Engineer: The target is a cyclin-like domain-containing protein from Mesangiospermae: MKILGEALKLCQPINSNSISVHRPRFCTLLQLNKSAQELAAHIGEVVINKCFCTRRNPISISAADIYLACQLEDKRKTQAEICKVTGLTEVTLCKVYKELQQCPP

The starting binder is a nanobody: QVQLVESGGGLVQAGGSLRLSCTASGRTSGILYLAWFRQAPGKEREFLATVFRRLDFTYYMDSVKGRFTISRDKGKNTVYLQMDSLKPEDTAVYYCTALAPGPPLERYWGQGTQVTVSS

Co-folded model of the target and the binder:
Amino acid sequence: MKILGEALKLCQPINSNSISVHRPRFCTLLQLNKSAQELAAHIGEVVINKCFCTRRNPISISAADIYLACQLEDKRKTQAEICKVTGLTEVTLCKVYKELQQCPP
Amino acid sequence: QVQLVESGGGLVQAGGSLRLSCTASGRTSGILYLAWFRQAPGKEREFLATVFRRLDFTYYMDSVKGRFTISRDKGKNTVYLQMDSLKPEDTAVYYCTALAPGPPLERYWGQGTQVTVSS
């Protein structure tokens, strides 16, 4: 991860392409069906359109999108399972999905 | 500590319409989103549609998109599912569910309401 070398991304709105690059791999590793993957993608699109000031990296946003999609579809994926696949800590995942839930309309 | 009560189910002929409602009571200020699931006999519960309160979006599964509409009543903790162009394969118990914040997220279920679509 090259956070320091990507100055444009540190100060810019979330790039939807960056979020979508990681989601398919994570969904495959979590063995999610097509509907859960599509819901996670939709959440990511809404986040970009409505949460214009998020400074989280794309991996964190993708993980939170997937976690929320799993919970919405009652797929019983735990935060620990998401973290194992994505490399996030549970603390970080919790903070990111709370931020997504609190985005202004 | 959230109670969900569904209503509006019943018997309807194919091509007909039905409107389900779900009212949340209790500690409802923490509800993040409301959703509808259904369960046909011998099948697993199927997610249908959701409305996400804070992000102000709705989402539908392909099987019901264009026929079902989820909506909420502003100022009340009530969500509706308008079901149009009903088919016999829509016969199921319909459940309302709510998701509240926390690590982990907490899920609540209603008792379910039967929808039967006859040919």

Where do they meet?

Analyst: On a mostly helical surface. Binder CDR2 covers target L39, H42, V46 and Q101, with CDR1 also touching Q101. CDR3 lies against target Y67, Q71, C94 and Y97, and its R107 forms a salt bridge with target D74. Framework F37 and F47 rest on target E73. Numbering is sequential along each chain, not an antibody scheme. All structures and effects of changes are inferred from computer predictions, not measured.

Engineer: The first step makes L99->Y and R107->Y in CDR3. What happens?

Analyst: Computed binding drops sharply, and the binder has no reliable pose. L99 rests on target Q71, while R107 pairs with target D74 and hydrogen-bonds to the backbone of Q71 and L72. Tyrosine cannot supply that charge, a plausible cost, though crowding at 99 could also contribute.

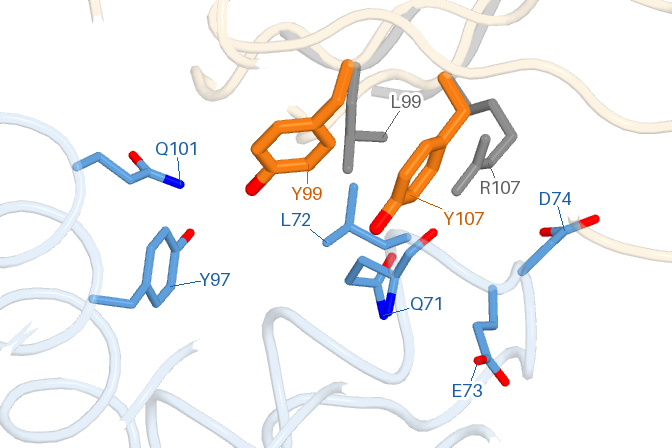
R107->Y and L99->Y overlaid on the earlier pose near target Q71, L72 and D74, with old side chains gray, new ones orange and target residues blue. Dashes in these pictures mark polar contacts in a single prediction; the text follows the consensus of the predictions, so the two can differ.

Engineer: From the starting design again, what about D56->E and Y59->S in CDR2?

Analyst: The pair is predicted to impair binding, leaving the pose uncertain. D56 only grazes target K50, but Y59 lies against target L39 and H42. Serine is probably too small to cover that surface.

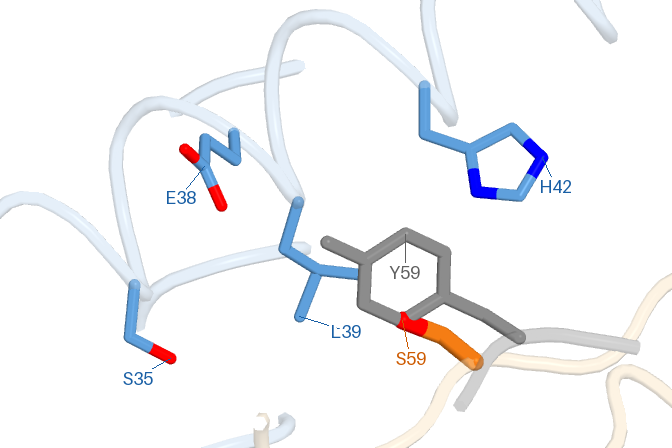
Y59->S beside target S35, E38, L39 and H42.

Engineer: And L32->F in CDR1 with Y59->L?

Analyst: This is computed to be unfavorable, and no dependable pose emerges. L32 originally touches target Q101. Leucine at 59 is hydrophobic but lacks a flat ring to lay against target H42, which may matter, although either change could be responsible.

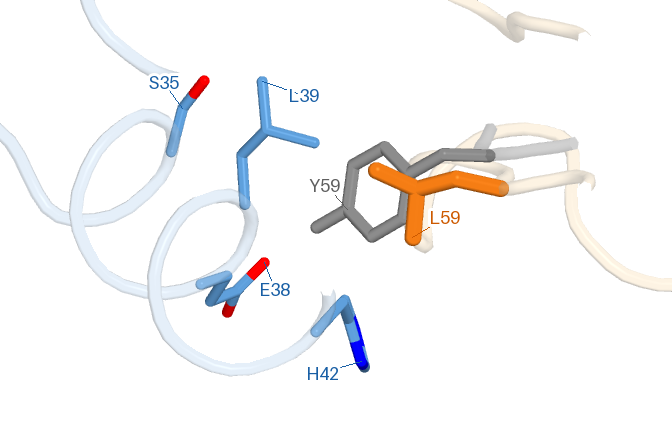
Y59->L with target E38, L39 and H42.

Engineer: What do L55->Y in CDR2 and P103->Y in CDR3 do?

Analyst: Computed binding goes up, making this the best design so far. Position 55 keeps target V46 and trades C103 for K50 and P105. Where proline touches only target C94, binder Y103 reaches Y67, Q79, L93, C94 and Y97, with hydrogen bonds involving Q79, E90 and C94. Binder L105 also gains a backbone hydrogen bond to target Q71. The larger rings seem to outweigh a few contacts lost elsewhere, but their shares cannot be separated.

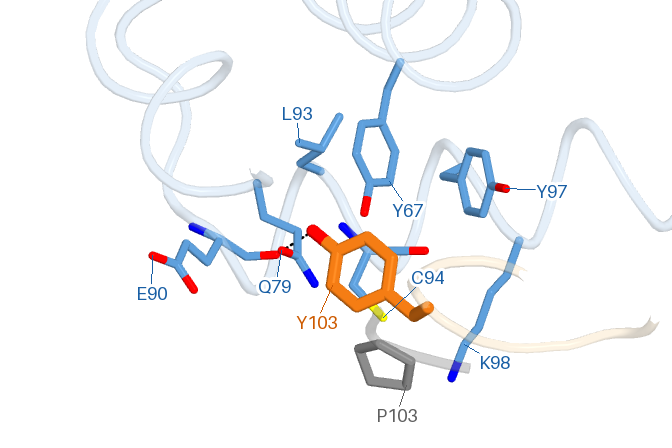
P103->Y among target Y67, Q79, E90, L93, C94 and Y97.

Engineer: With both tyrosines carried forward, how do L32->Y and Y59->Q fare?

Analyst: They are predicted to impair binding severely. Position 32 only brushes target Q101 before and after. Q59 hydrogen-bonds to the backbone of target S35 but gives up tyrosine's packing on E38, L39 and H42, apparently a poor exchange.

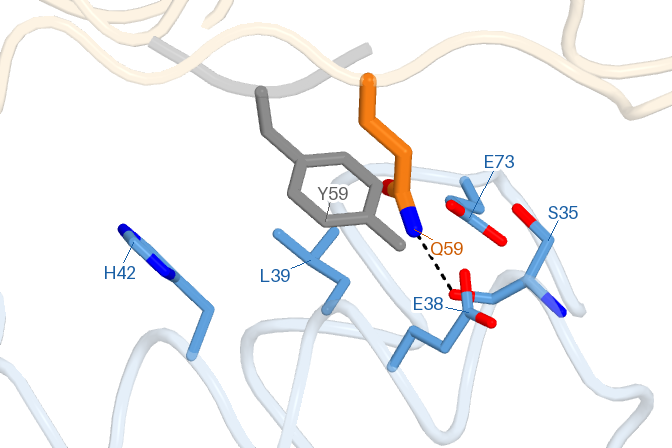
Y59->Q near target S35, E38, L39 and H42.

Engineer: What about Y103->F and P104->G in CDR3?

Analyst: Computed binding goes down. F103 holds no lasting contact, and binder L105 loses its hydrogen bond to target Q71. Position 104 stays marginal. Removing the tyrosine hydroxyl may unseat the ring, or glycine may loosen the loop.

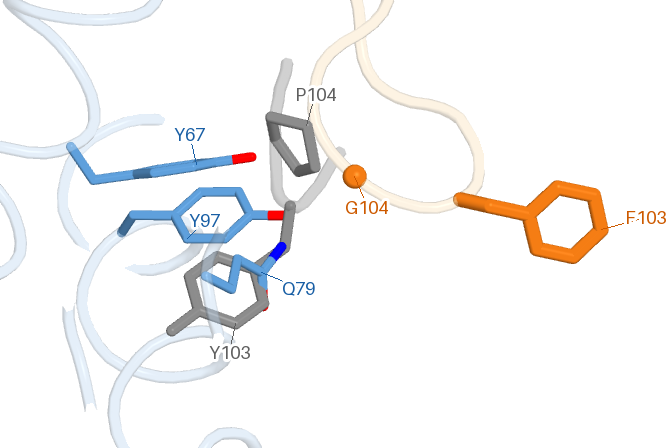
Y103->F and P104->G near target Y67, Q79 and Y97, with the old binder overlaid on the new pose.

Engineer: Suppose the step combines Y55->L, L99->T and L105->F.

Analyst: That is computed to be strongly unfavorable, with no trustworthy pose. It alters three contact points: Y55 on target V46, K50 and P105, L99 on target L72, and L105 on target Q71 and Y97. The starting design docks with leucine at 55, so I suspect the CDR3 changes, where threonine offers less hydrophobic surface and phenylalanine needs more room.

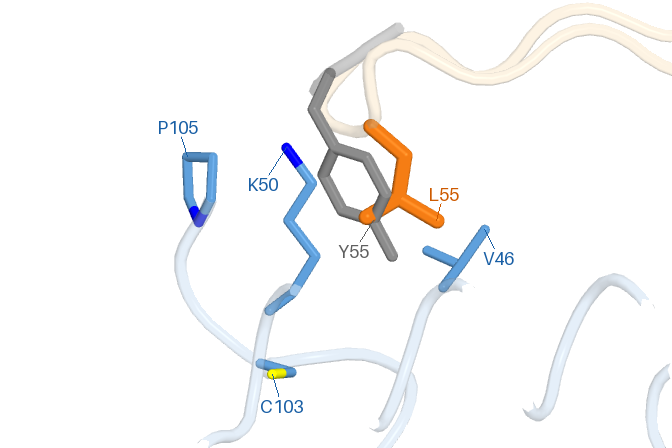
Y55->L overlaid on the earlier pose, near target V46, K50 and P105.

Engineer: How about R54->L and Y55->Q in CDR2?

Analyst: Computed binding is essentially unchanged, so the best design so far stays. Position 54 only skims the target's C-terminal tail either way. Q55 leaves target V46 and K50 and lies against P104 and P105, while CDR3 adds contacts with target Q71 and Q101. The gains may offset the losses.

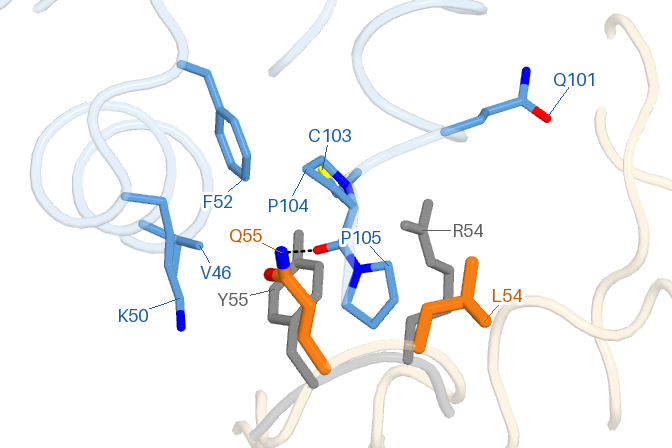
Y55->Q and R54->L near target V46, K50, P104 and P105.

Engineer: What comes of Y59->K with P104->R?

Analyst: A large fall in computed binding, and no settled pose. Lysine might seem suited to target E38, but it removes the ring that also covers L39 and H42. Binder P104 has little contact, yet may help shape CDR3, so either change could be costly.

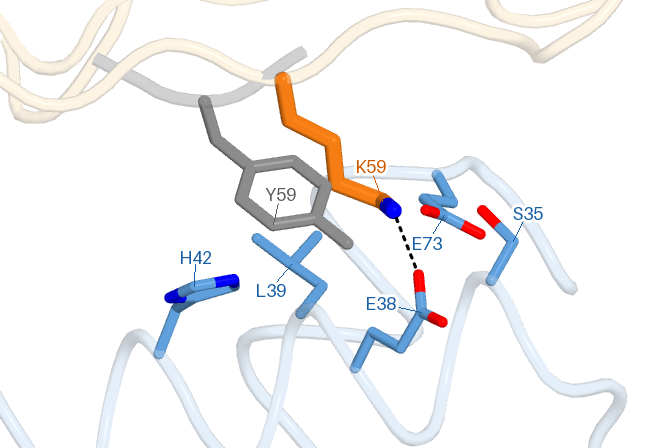
Y59->K beside target E38, L39 and H42.

Engineer: And Y103->G with L105->R?

Analyst: These are predicted to impair binding. Neither new residue keeps a stable contact. Glycine has no side chain to fill the space around target C94, and charged arginine is probably a poor substitute for leucine against target Y97.

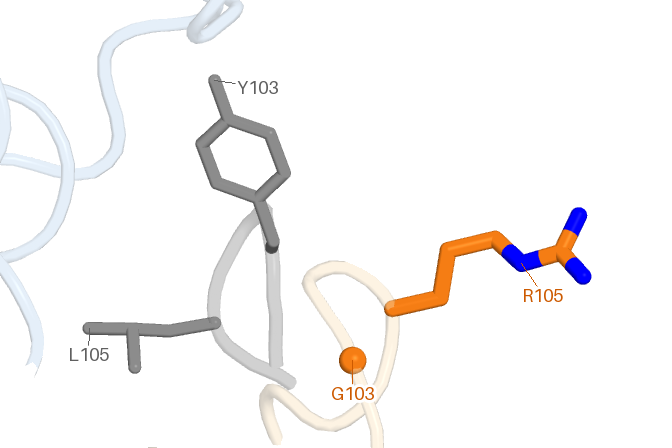
Y103->G and L105->R, with the old binder overlaid on the new pose and no target residue near enough to draw.

Engineer: What if the changes are Y59->F and Y103->R?

Analyst: Computed binding declines. F59 preserves the packing on target E38, L39 and H42, whereas R103 hardly reaches target C94, and binder L105 loses its bond to target Q71. That points toward position 103, without proving phenylalanine harmless at 59.

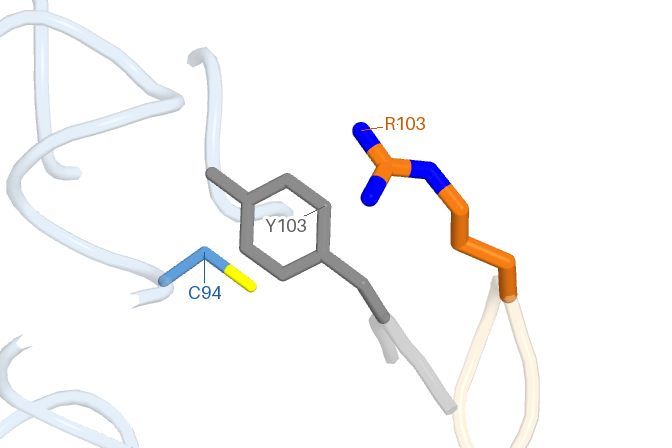
Y103->R near target C94, with the old binder overlaid on the new pose.

Engineer: Next come F57->W, Y103->I and P104->R. What is the effect?

Analyst: The combination is computed to be unfavorable. W57 retains target H42 and V46, and position 104 remains peripheral. I103 merely grazes target Q79, and binder L105 again loses its bond to target Q71. Isoleucine seems to lack the reach and hydrogen bonding of tyrosine.

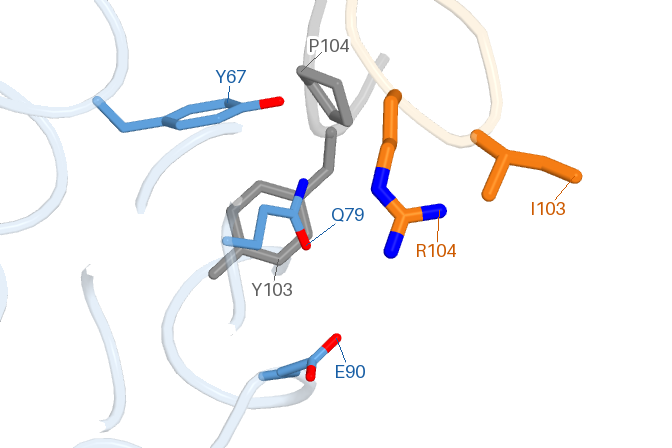
Y103->I and P104->R near target Y67, Q79 and E90, with the old binder overlaid on the new pose.

Engineer: What about F52->H and R54->N in CDR2?

Analyst: They are predicted to improve binding, and this becomes the best design so far. The old residues only brush target Q101 and, for R54, the tail beyond it. The new ones make no persistent contact, though binder F57 gains target L72. The contacts do not really explain the result.

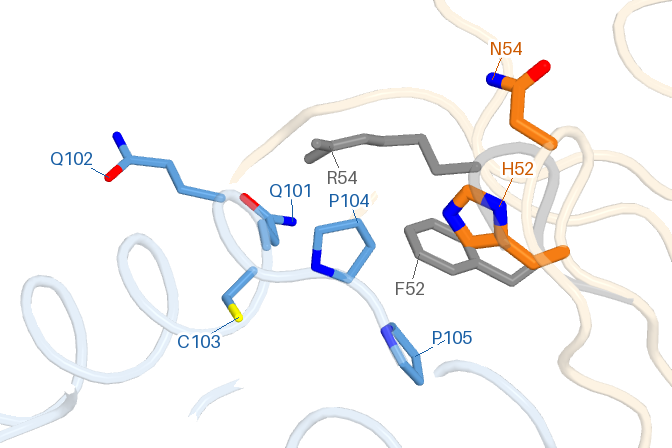
R54->N and F52->H near target Q101 through P105.

Engineer: Keeping H52 and N54, what do F57->S and R107->K do?

Analyst: Computed binding goes down. F57 covers target H42, I43, V46 and L72, whereas serine offers just a hydrogen bond to H42. K107 keeps the salt bridge with target D74 and the bonds to the Q71 and L72 backbone, but no longer packs against D74. Lost hydrophobic cover may contribute in this setting, despite some new packing elsewhere.

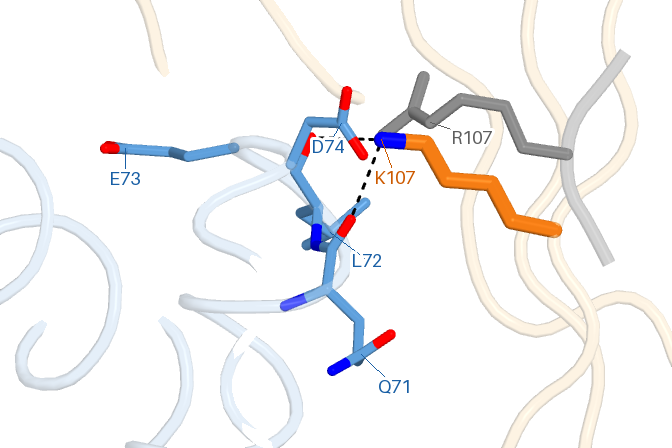
R107->K beside target Q71, L72, E73 and D74.

Engineer: And F57->S, A100->L and R107->K together?

Analyst: This is also predicted to impair binding relative to the best design so far. S57 scarcely touches target H42 and V46, and position 100 has no lasting contact as either residue. K107 holds target D74 and Q71 but loses L72. A new salt bridge from binder R45 to target D74 apparently does not compensate.

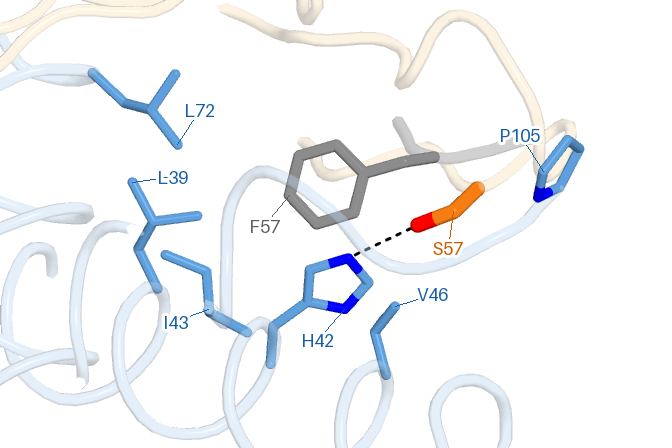
F57->S near target H42, I43, V46 and L72.

Engineer: How does D56->G with R107->K turn out?

Analyst: It is computed to be unfavorable. G56 gives up a faint contact with target K50, while K107 retains the salt bridge and both backbone bonds. Binder F57 leaves target H42 and I43 for K50, suggesting that glycine lets the ring shift to a less useful place.

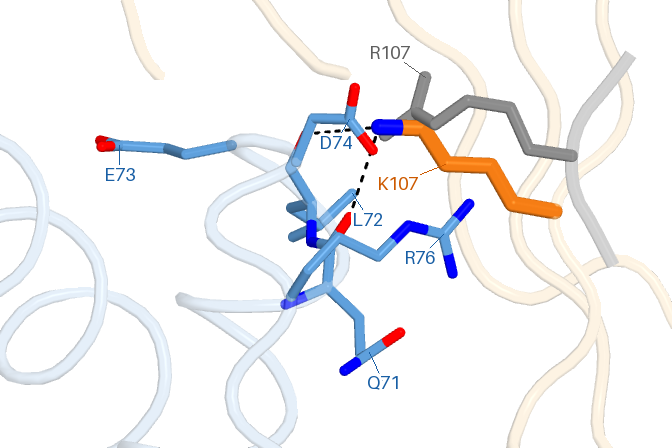
R107->K with target Q71, L72, D74 and R76.

Engineer: What about D56->G, F57->S and R107->K together?

Analyst: Computed binding rises sharply, giving a new best design so far. G56 makes no stable contact, S57 rests on target V46, and K107 bonds to and lies against target Q71 while pairing with D74. In CDR1, L32 gains target Y97 and Q102, and Y33 hydrogen-bonds to target Q101, though some contacts with target S35, H42 and L68 disappear. Alongside K107, either CDR2 change without the other lowers computed binding, so the two appear to cooperate. Perhaps a more flexible, less bulky loop lets the binder settle differently. The contribution of K107 is never isolated.

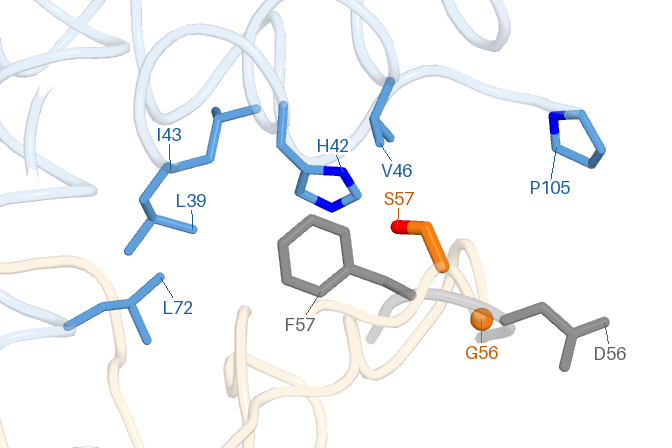
F57->S and D56->G near target H42, I43, V46 and L72.

Engineer: Which design is best overall?

Analyst: That last one, with a confidently modelled interface and predicted binding far above the start. It carries F52->H, R54->N, L55->Y, D56->G, F57->S, P103->Y and R107->K.

Its sequence is: QVQLVESGGGLVQAGGSLRLSCTASGRTSGILYLAWFRQAPGKEREFLATVHRNYGSTYYMDSVKGRFTISRDKGKNTVYLQMDSLKPEDTAVYYCTALAPGYPLEKYWGQGTQVTVSS

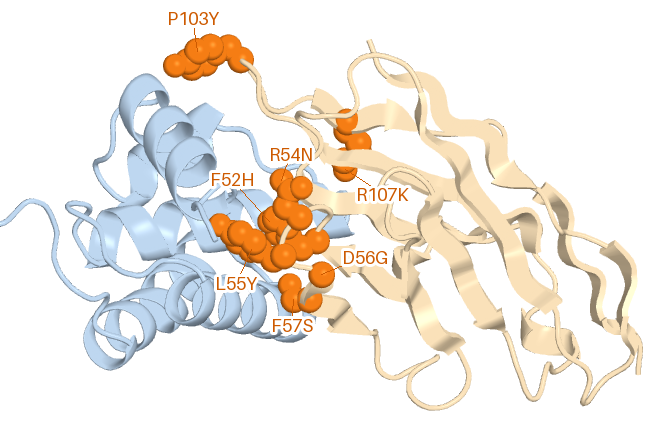
The whole final complex, with the target pale blue, the binder pale orange and side chains that differ from the start as orange spheres.

Engineer: So what does this target want from a binder?

Analyst: The predictions favor an aromatic ring at binder 59, over target E38, L39 and H42, and tyrosine at 103, which ends up against target V91 and C94. They favor leucines at 99 and 105 along target Y67, Q71, L72 and Y97, and a positive charge at 107 facing target D74, which binder R45 also reaches. Framework F37 and F47 cover target L72 and E73.

Around target Q101, the favored design combines packing from L32 with hydrogen bonds from Y33 and H52. Its Y55 covers target V46 and K50 and bonds to the backbone near the C-terminus, though glutamine there is tolerated in one pairing. Small residues at 56 and 57 are favored together.

The predictions argue against shrinking only one of those two, removing the ring at 59, replacing Y103 or P104, or losing the charge at 107. Since every step combines changes, these preferences are inferences about combinations more than rules for single residues.